The target was Selenoprotein B of bacterial glycine/betaine/sarcosine/D-proline reductase.

Target sequence: MGKFKRLKNQTLAKVYTKIPSLVDLYAKGAELVVNTTTPFSPLNKPLERCRLVLVTTGGIHAIDQKPFDMSDKKGDPSYRELPSDIGVEQLTITHDYYNHADALADPNLVLPIEPLRQLLHQGMIGSIGPRFFSFMGHVLGEHLKTLTDTTAPEVAAALIADEVDAAFLTPT

Starting minibinder sequence: MKLKDGEFVVLILSADPEEGIAYLAVYDKEKDKFKIHQTPLSQFPFLSSKKKLTAEQYLKMLEKAAAGEPVSYD

Predicted structure:
């Protein structure tokens, strides 16, 4: 079993080098819209009157929260809710699919809480919403459908309920 | 889900720097569900950088996004 598993892994590594991104390969099984530009529309009010939050796919979570599931090779479509006043020292990362040593040393790299607080203090944004959201960002197979049908809509509904004007999204 | 006129909900799912693509979940108001969008990664230059940005750089990106312009920090 171990020798066979090692040989399979070496072969899979070569195949992954030649295959498009995991999201692009799976997107054929979901409804896909191809854009040449961003699908955003302008905000209807100035930033100094907007309520902003952060959303990340960097696998960040509070030290006391359940880590994202690293045992499922298809990833984890779940999210974690973070209080927006959480201290950077209370954050950690569960994510096997990117080198997160720098982000673990400074979570602002993937969840720029301190820059956002600076903008609030300087009067450049109106307020920070009550909670941020974090996803793992590695999602394949049936989990992508769970993300699009369930967990992303739950986060969007929470943002609307919190009266958030814009969410600044930070990937891995 | 109920959105006010002009409201828009987008989540960035992942980025593929090798293919130059960002994948987004964008809310389709008519179908009342999220759809996967494929967008050039060049529309999100901050996605291809792993460096720490300053508050001023984030402000520039927010100002561009608020105006409906391509996001940039330079």

All structures and effects on binding described here were computed predictions, not measurements.

Trial 1 introduced p.Leu3Phe + p.Tyr23Ala + p.Phe34Val into the binder. Loop residue Leu3 had touched target Ile160, Tyr23 in strand 2 had no steady partner, and Phe34 in strand 3 lay against target Thr148, Ala152, Pro153 and Ala156. The calculation strongly favored the set, which became the reference, the design on which further trials were built. The binder shifted: Phe3 met target Thr38, Ala23 met target Leu22, and Val34 gave up target Ala156, which binder Phe8 now covered along with target Ile160. Smaller strand side chains may have allowed this reseating.

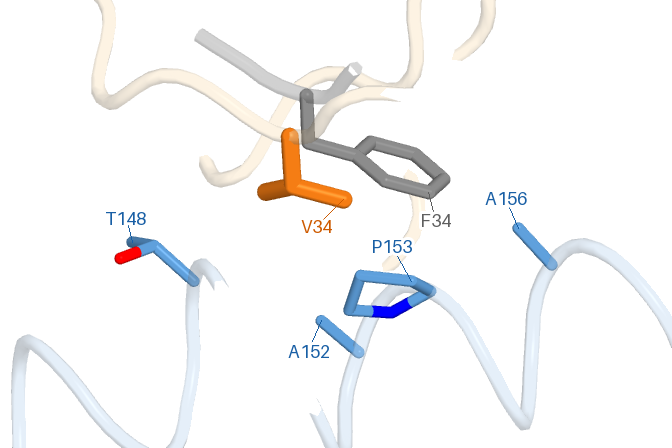
Binder p.Phe34Val is shown with the old side chain gray, the new one orange, and target Thr148, Ala152, Pro153 and Ala156 blue. Each close-up shows one of several predicted models, with close polar atoms joined by dashes; the description keeps to bonds found in a majority of the models.

Trial 2 made the loop substitutions p.Gln43Tyr + p.Phe46Tyr. Gln43 had rested on target Thr38, while Phe46 lacked a steady contact. The pair was predicted to improve binding and became the reference. Tyr43 added target Phe40, and Tyr46 lay against target Phe168 and hydrogen-bonded to the backbone of target Leu169. Tyrosine's combination of ring and hydroxyl plausibly suited this aromatic surface with accessible backbone.

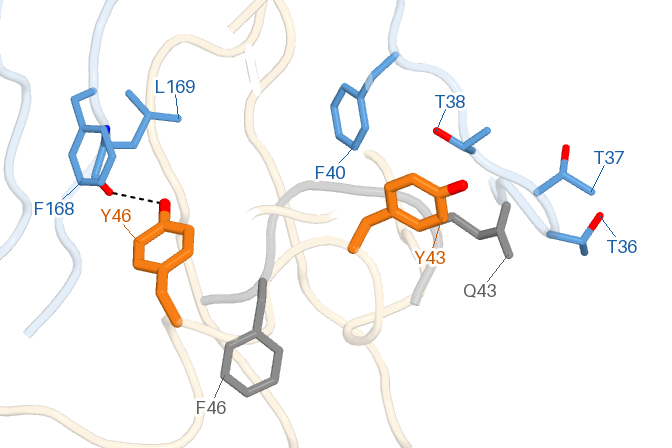
Binder p.Gln43Tyr + p.Phe46Tyr is shown with target Thr38, Phe40, Phe168 and Leu169.

Trial 3, p.Tyr46Gly + p.Lys51His, replaced that same Tyr46 and a loop lysine that grazed target Leu109. It was predicted to impair binding and was dropped. His51 remained marginal, whereas Gly46 lost both the packing and the hydrogen bond, the likelier cause.

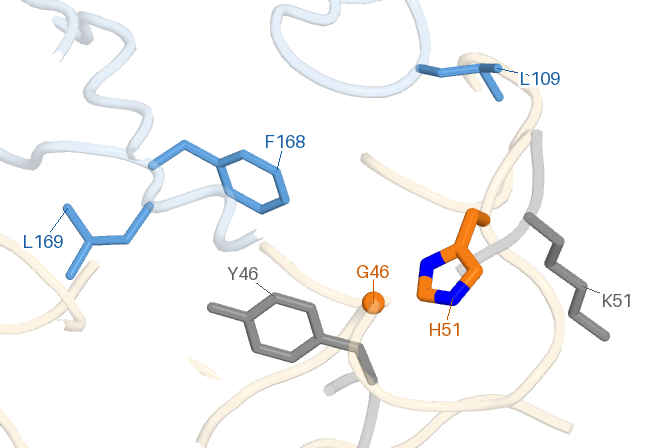
Binder p.Tyr46Gly + p.Lys51His is shown with target Leu109, Phe168 and Leu169.

Trial 4 combined p.Leu11Ile + p.Leu47Tyr + p.Leu62Asp. Leu11 in strand 1 had contacted target Thr57, Phe135 and Leu147; loop Leu47, target Pro171; and helical Leu62, target Leu47, Leu52 and Phe168. The calculation strongly disfavored the set. No reliable binding arrangement emerged, so contacts could not explain the result, although burying aspartate among hydrocarbon side chains is generally costly.

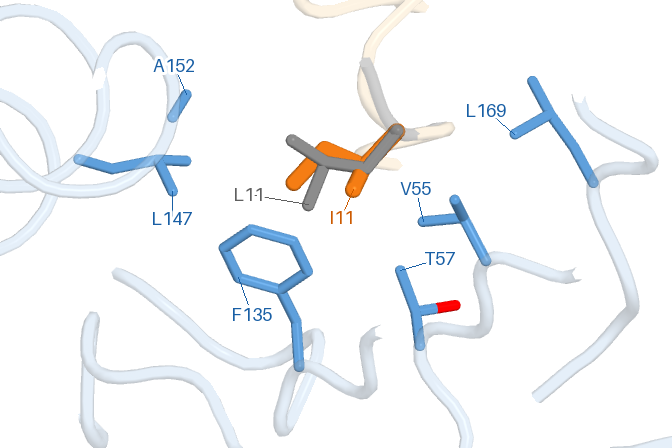
Binder p.Leu11Ile is shown with target Thr57, Phe135 and Leu147.

Trial 5 tested p.Ala23Met + p.Gly68Phe. Ala23 had touched target Leu22, and loop Gly68 skimmed target Ser41 and Pro42. The pair was predicted to destabilize the complex and was not kept. Phe68 reached target Thr38 and Phe40, but Met23 left target Leu22. The new packing perhaps failed to repay the loss of alanine's close fit or glycine's flexibility.

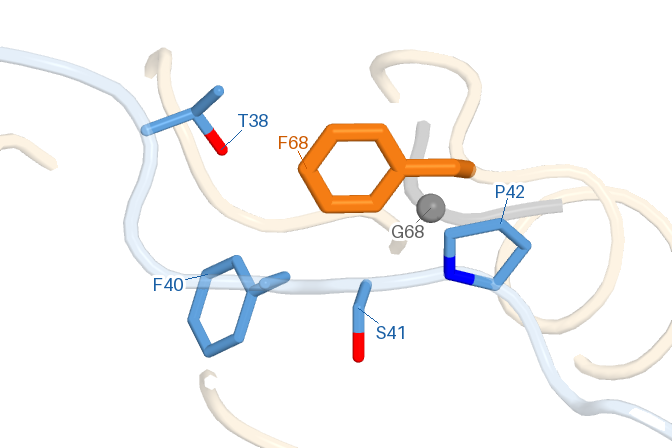
Binder p.Gly68Phe is shown with target Thr38, Phe40, Ser41 and Pro42.

In trial 6, p.Lys50Gly + p.Leu62Val altered the helical leucine again, together with a loop lysine that lay on target Leu109 and Thr172 and hydrogen-bonded to the latter's backbone. This was predicted to impair binding greatly, and the reference stood. The binder moved, Gly50 lost target Thr172, and Val62 no longer reached target Leu52. Both replacements were probably too short.

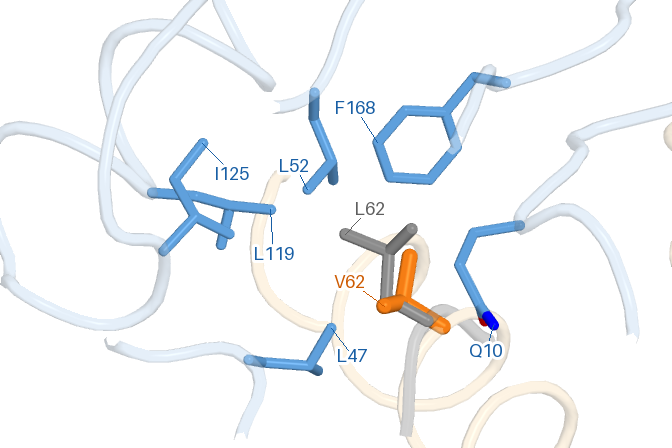
Binder p.Leu62Val is shown with target Leu47, Leu52 and Phe168.

Trial 7 introduced p.Phe3Glu + p.Val10Ile + p.Tyr58Arg. Phe3 had by now settled on target Pro39 and Phe40, Val10 in strand 1 met target Ala152 and Val155, and helical Tyr58 met target Pro112, Pro115 and Phe168. The set was strongly disfavored by the calculation. The binder could not be placed with confidence, possibly because charges had replaced two rings on nonpolar patches.

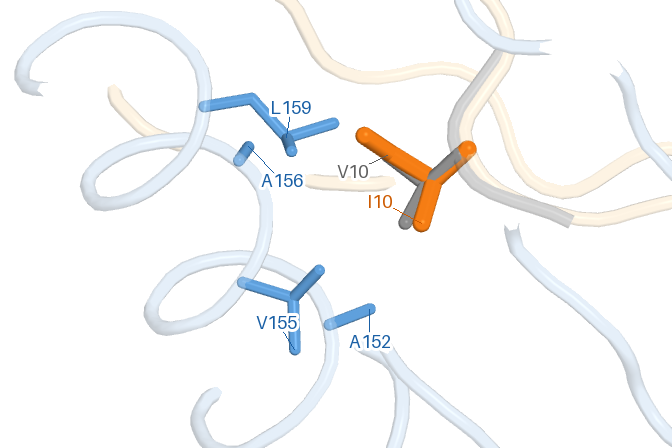
Binder p.Val10Ile is shown with target Ala152, Val155, Ala156 and Leu159.

Trial 8, p.Met61Pro + p.Gly68Gln, changed a helical methionine lying on target Phe168 and the glycine near target Ser41 and Pro42. The calculation disfavored it. Gln68 engaged those two neighbors, but Pro61 lost its partner, and the backbone hydrogen bond from binder Ala66 to target Leu43 disappeared. Proline, which lacks an amide hydrogen, may have distorted the helix.

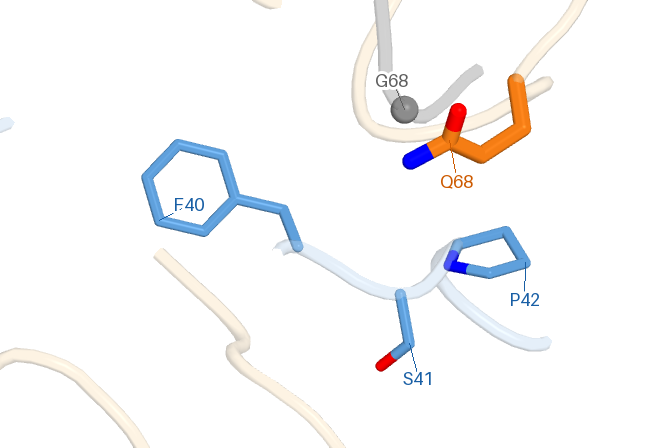
Binder p.Gly68Gln is shown with target Phe40, Ser41 and Pro42, the old binder superimposed on the new pose.

Trial 9 made p.Phe8Leu + p.Lys52Arg. Phe8 in strand 1 had covered target Ala156 and Ile160, and loop Lys52 formed a salt bridge with target Asp106. The pair was predicted to impair binding and was set aside. Arg52 kept the bridge, added another to target Glu114, and touched target Asn108 and Leu109, while Leu8 exchanged target Ile160 for Leu159. Losing the ring, or binder Lys50's packing against target Thr172, may have outweighed these gains.

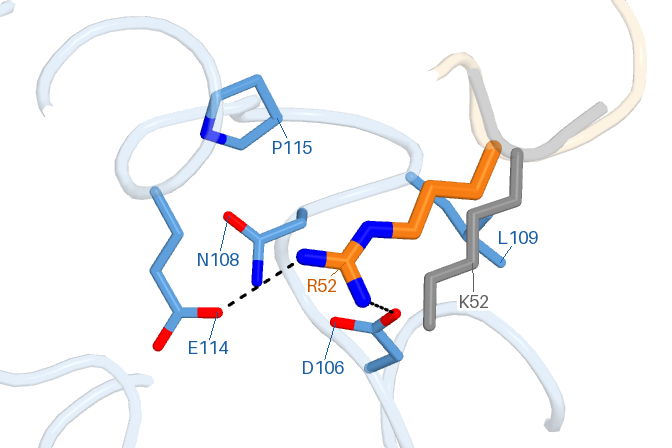
Binder p.Lys52Arg is shown with target Asp106, Asn108, Leu109 and Glu114.

Trial 10 placed p.Lys2Ile + p.Val71Ile in the terminal loops. Lys2 had brushed target Pro39 through Asn44, and Val71 had no steady partner. The pair was predicted to stabilize the complex and became the reference. Ile2 stayed peripheral, Ile71 reached target Phe40, and binder Leu24 and Phe44 gained target Pro39. Better nonpolar cover of this loop apparently offset contacts lost by binder Met1 and Leu62.

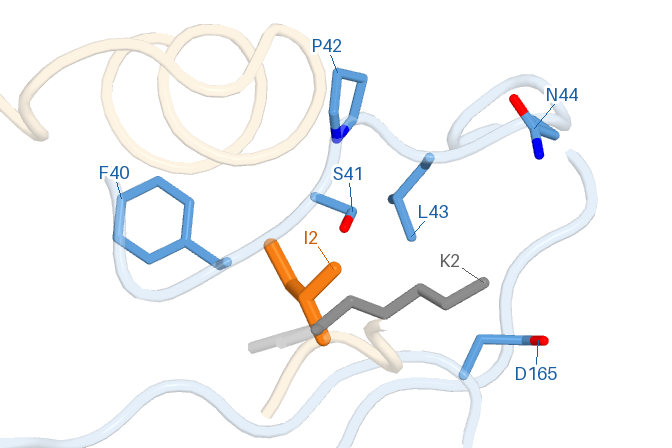
Binder p.Lys2Ile is shown with target Phe40, Ser41, Leu43 and Asp165.

Trial 11 combined p.Val9Leu + p.Lys35Val + p.Ala66Ile. In the strands, Val9 had contacted target Leu169 and Lys35 grazed target Glu31 and Val33; helical Ala66 held target Leu43. The calculation strongly disfavored the set. Leu9 kept its partner, Val35 lay on target Glu31, and Ile66 added target Leu47, but binder Leu24 and Phe44 lost target Pro39. The local contacts did not explain so large a penalty.

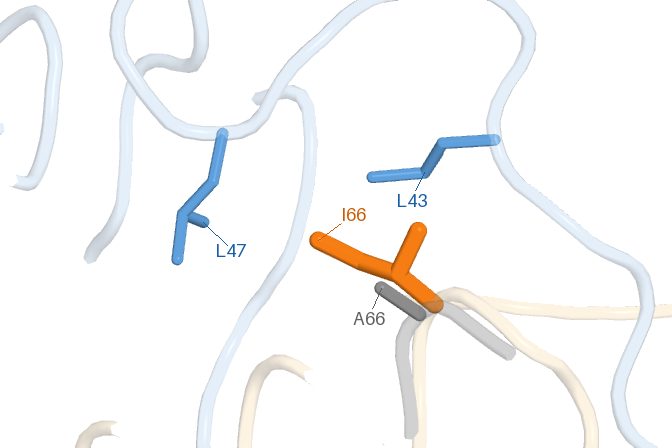
Binder p.Ala66Ile is shown with target Leu43 and Leu47.

Trial 12 tested p.Met1Ala + p.Ile36Thr + p.Ala55Leu. Met1 had rested on target Ala166 and Ala167, and helical Ala55 on target Pro115, Gln118 and Leu119. Ile36 in strand 3 had paired with the backbone of target Val33 and touched target Leu25, Leu32 and Thr148. The set was predicted to destabilize the complex greatly. With no dependable placement the cause stayed uncertain, though a polar threonine among leucines was a candidate.

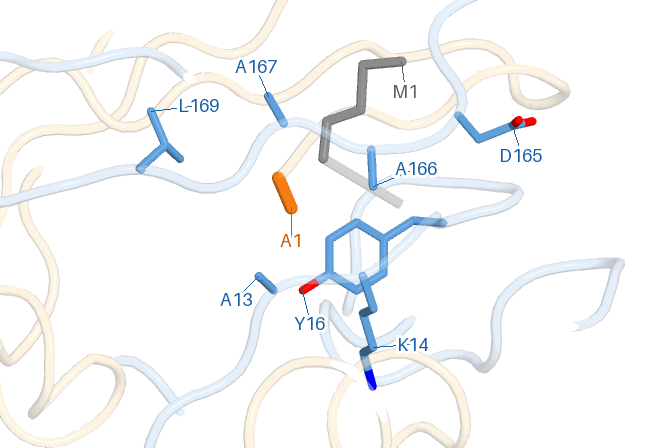
Binder p.Met1Ala is shown with target Asp165, Ala166, Ala167 and Leu169.

Trial 13, p.Tyr27Trp + p.Phe44Tyr + p.Ala55Lys, varied the same alanine and two aromatics. Tyr27 in strand 2 had touched target Ala156 and Ile160, and loop Phe44 target Pro39 and Phe40. It was predicted to impair binding severely. Trp27 added target Pro153 and Lys55 target Gln122, but Tyr44 lost target Pro39, and binder Tyr43 lost its hydrogen bond to target Thr38. Added bulk may have displaced neighboring contacts.

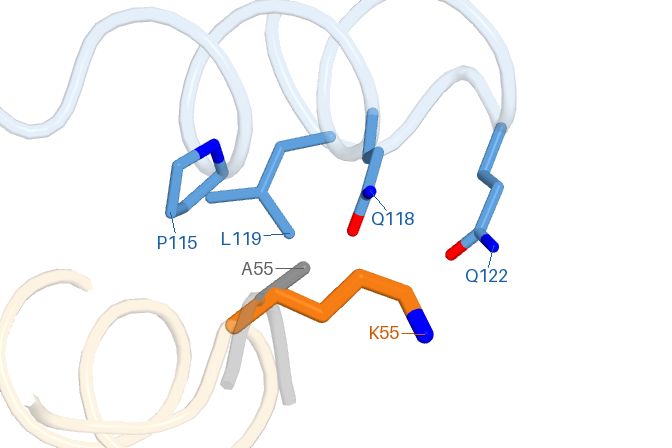
Binder p.Ala55Lys is shown with target Pro115, Gln118, Leu119 and Gln122.

In trial 14, p.Ser14Glu + p.Ala55Gln changed that alanine alongside a strand 1 serine that skimmed target Ser21. Predicted binding was essentially unchanged, and the reference stayed. Glu14 met target Ile19, and Gln55 traded packing against target Pro115 for a hydrogen bond to target Gln122. Gains and losses seemingly balanced, suggesting that position 55 could accept a longer side chain.

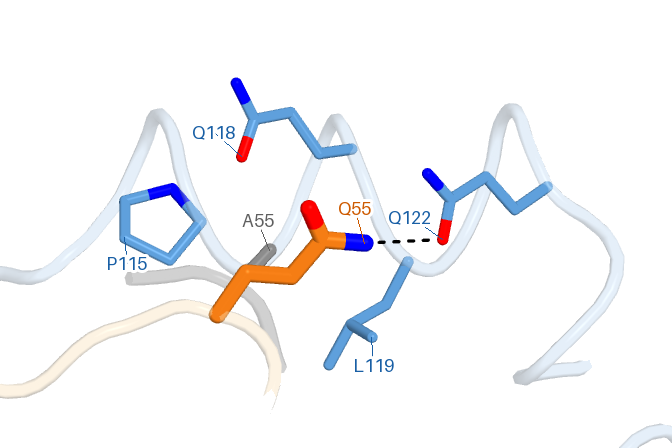
Binder p.Ala55Gln is shown with target Pro115, Gln118, Leu119 and Gln122.

Trial 15, p.Leu24Phe + p.Leu47Tyr, replaced a strand 2 leucine on target Pro39 and a loop leucine on target Pro171. The calculation strongly disfavored it. Neither ring found a steady contact, suggesting that leucine fitted these prolines better than larger, flat side chains did.

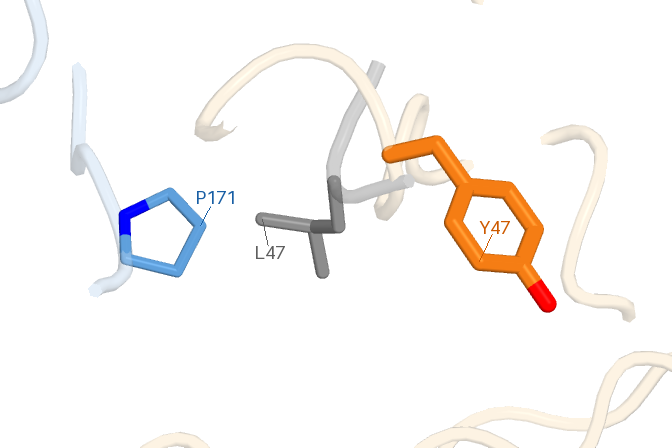
Binder p.Leu47Tyr is shown with target Pro171.

Trial 16 made p.Leu24Ala + p.Gln38Leu. Leu24 had touched target Pro39, while Gln38 in strand 3 lay on target Leu32 and Val34 and paired with the backbone of target Val33 and Asn35. The substitutions were predicted to destabilize the complex markedly. Leu38 kept the pairing and exchanged target Leu32 for Val15, but binder Ala24, Tyr43 and Phe44 all lost target Pro39. Shortening residue 24 probably loosened that cluster.

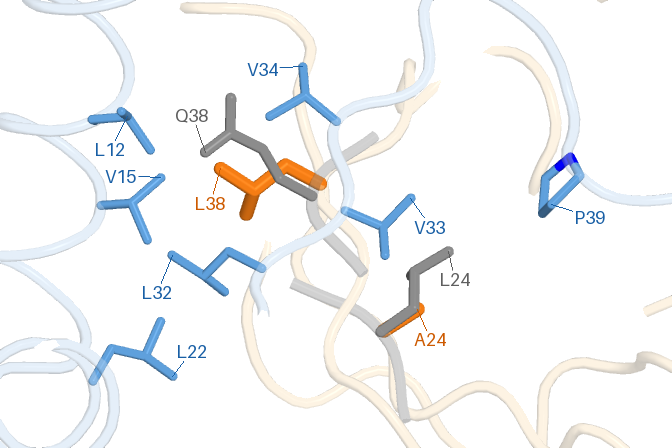
Binder p.Leu24Ala + p.Gln38Leu is shown with target Val15, Leu32, Val34 and Pro39.

Trial 17, p.Gln38Phe + p.Tyr43Ala, changed the same glutamine and the tyrosine that spanned target Thr37 through Phe40. The calculation disfavored the pair. Phe38 kept the backbone pairing and touched target Val15, Leu22 and Leu32, whereas Ala43 lost target Thr37, Pro39 and the hydrogen bond to Thr38. Thinner cover of this loop was again a likely cause.

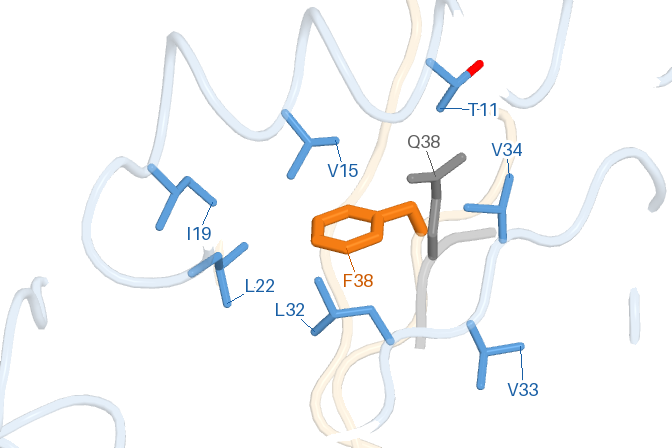
Binder p.Gln38Phe is shown with target Val15, Leu22, Leu32 and Val34.

The best design was the reference from trial 10, carrying p.Lys2Ile + p.Leu3Phe + p.Tyr23Ala + p.Phe34Val + p.Gln43Tyr + p.Phe46Tyr + p.Val71Ile. The calculation strongly favored it over the start, and its interface was confidently predicted.

Final sequence: MIFKDGEFVVLILSADPEEGIAALAVYDKEKDKVKIHQTPLSYFPYLSSKKKLTAEQYLKMLEKAAAGEPISYD

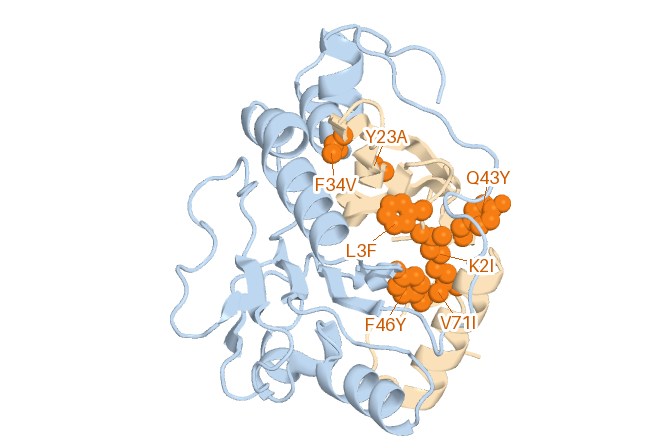
The final complex is shown with the target pale blue, the binder pale orange, and side chains that differ from the start as orange spheres.

The predictions favored a largely nonpolar binder surface secured by backbone pairing at positions 36 and 38, although substitutions always came in groups and individual preferences remained inferences. The target's Pro39 and Phe40 loop was best covered by binder Leu24, Tyr43, Phe44 and Ile71. The target helix around Ala152 and Ala156 suited valines at binder positions 10 and 34, with aromatics at 8 and 27. Target Phe168 was served by binder Tyr46, Tyr58 and Met61, and the favored designs also kept leucines at 47 and 62, lysine at 50, and small residues at 23 and 68. The calculations argued against charges at binder positions 3, 58 and 62, proline in the helix, truncation at 24, 43, 46 or 50, and rings at 24 or 47. New contacts elsewhere were not favored when the packing around target Pro39 was lost.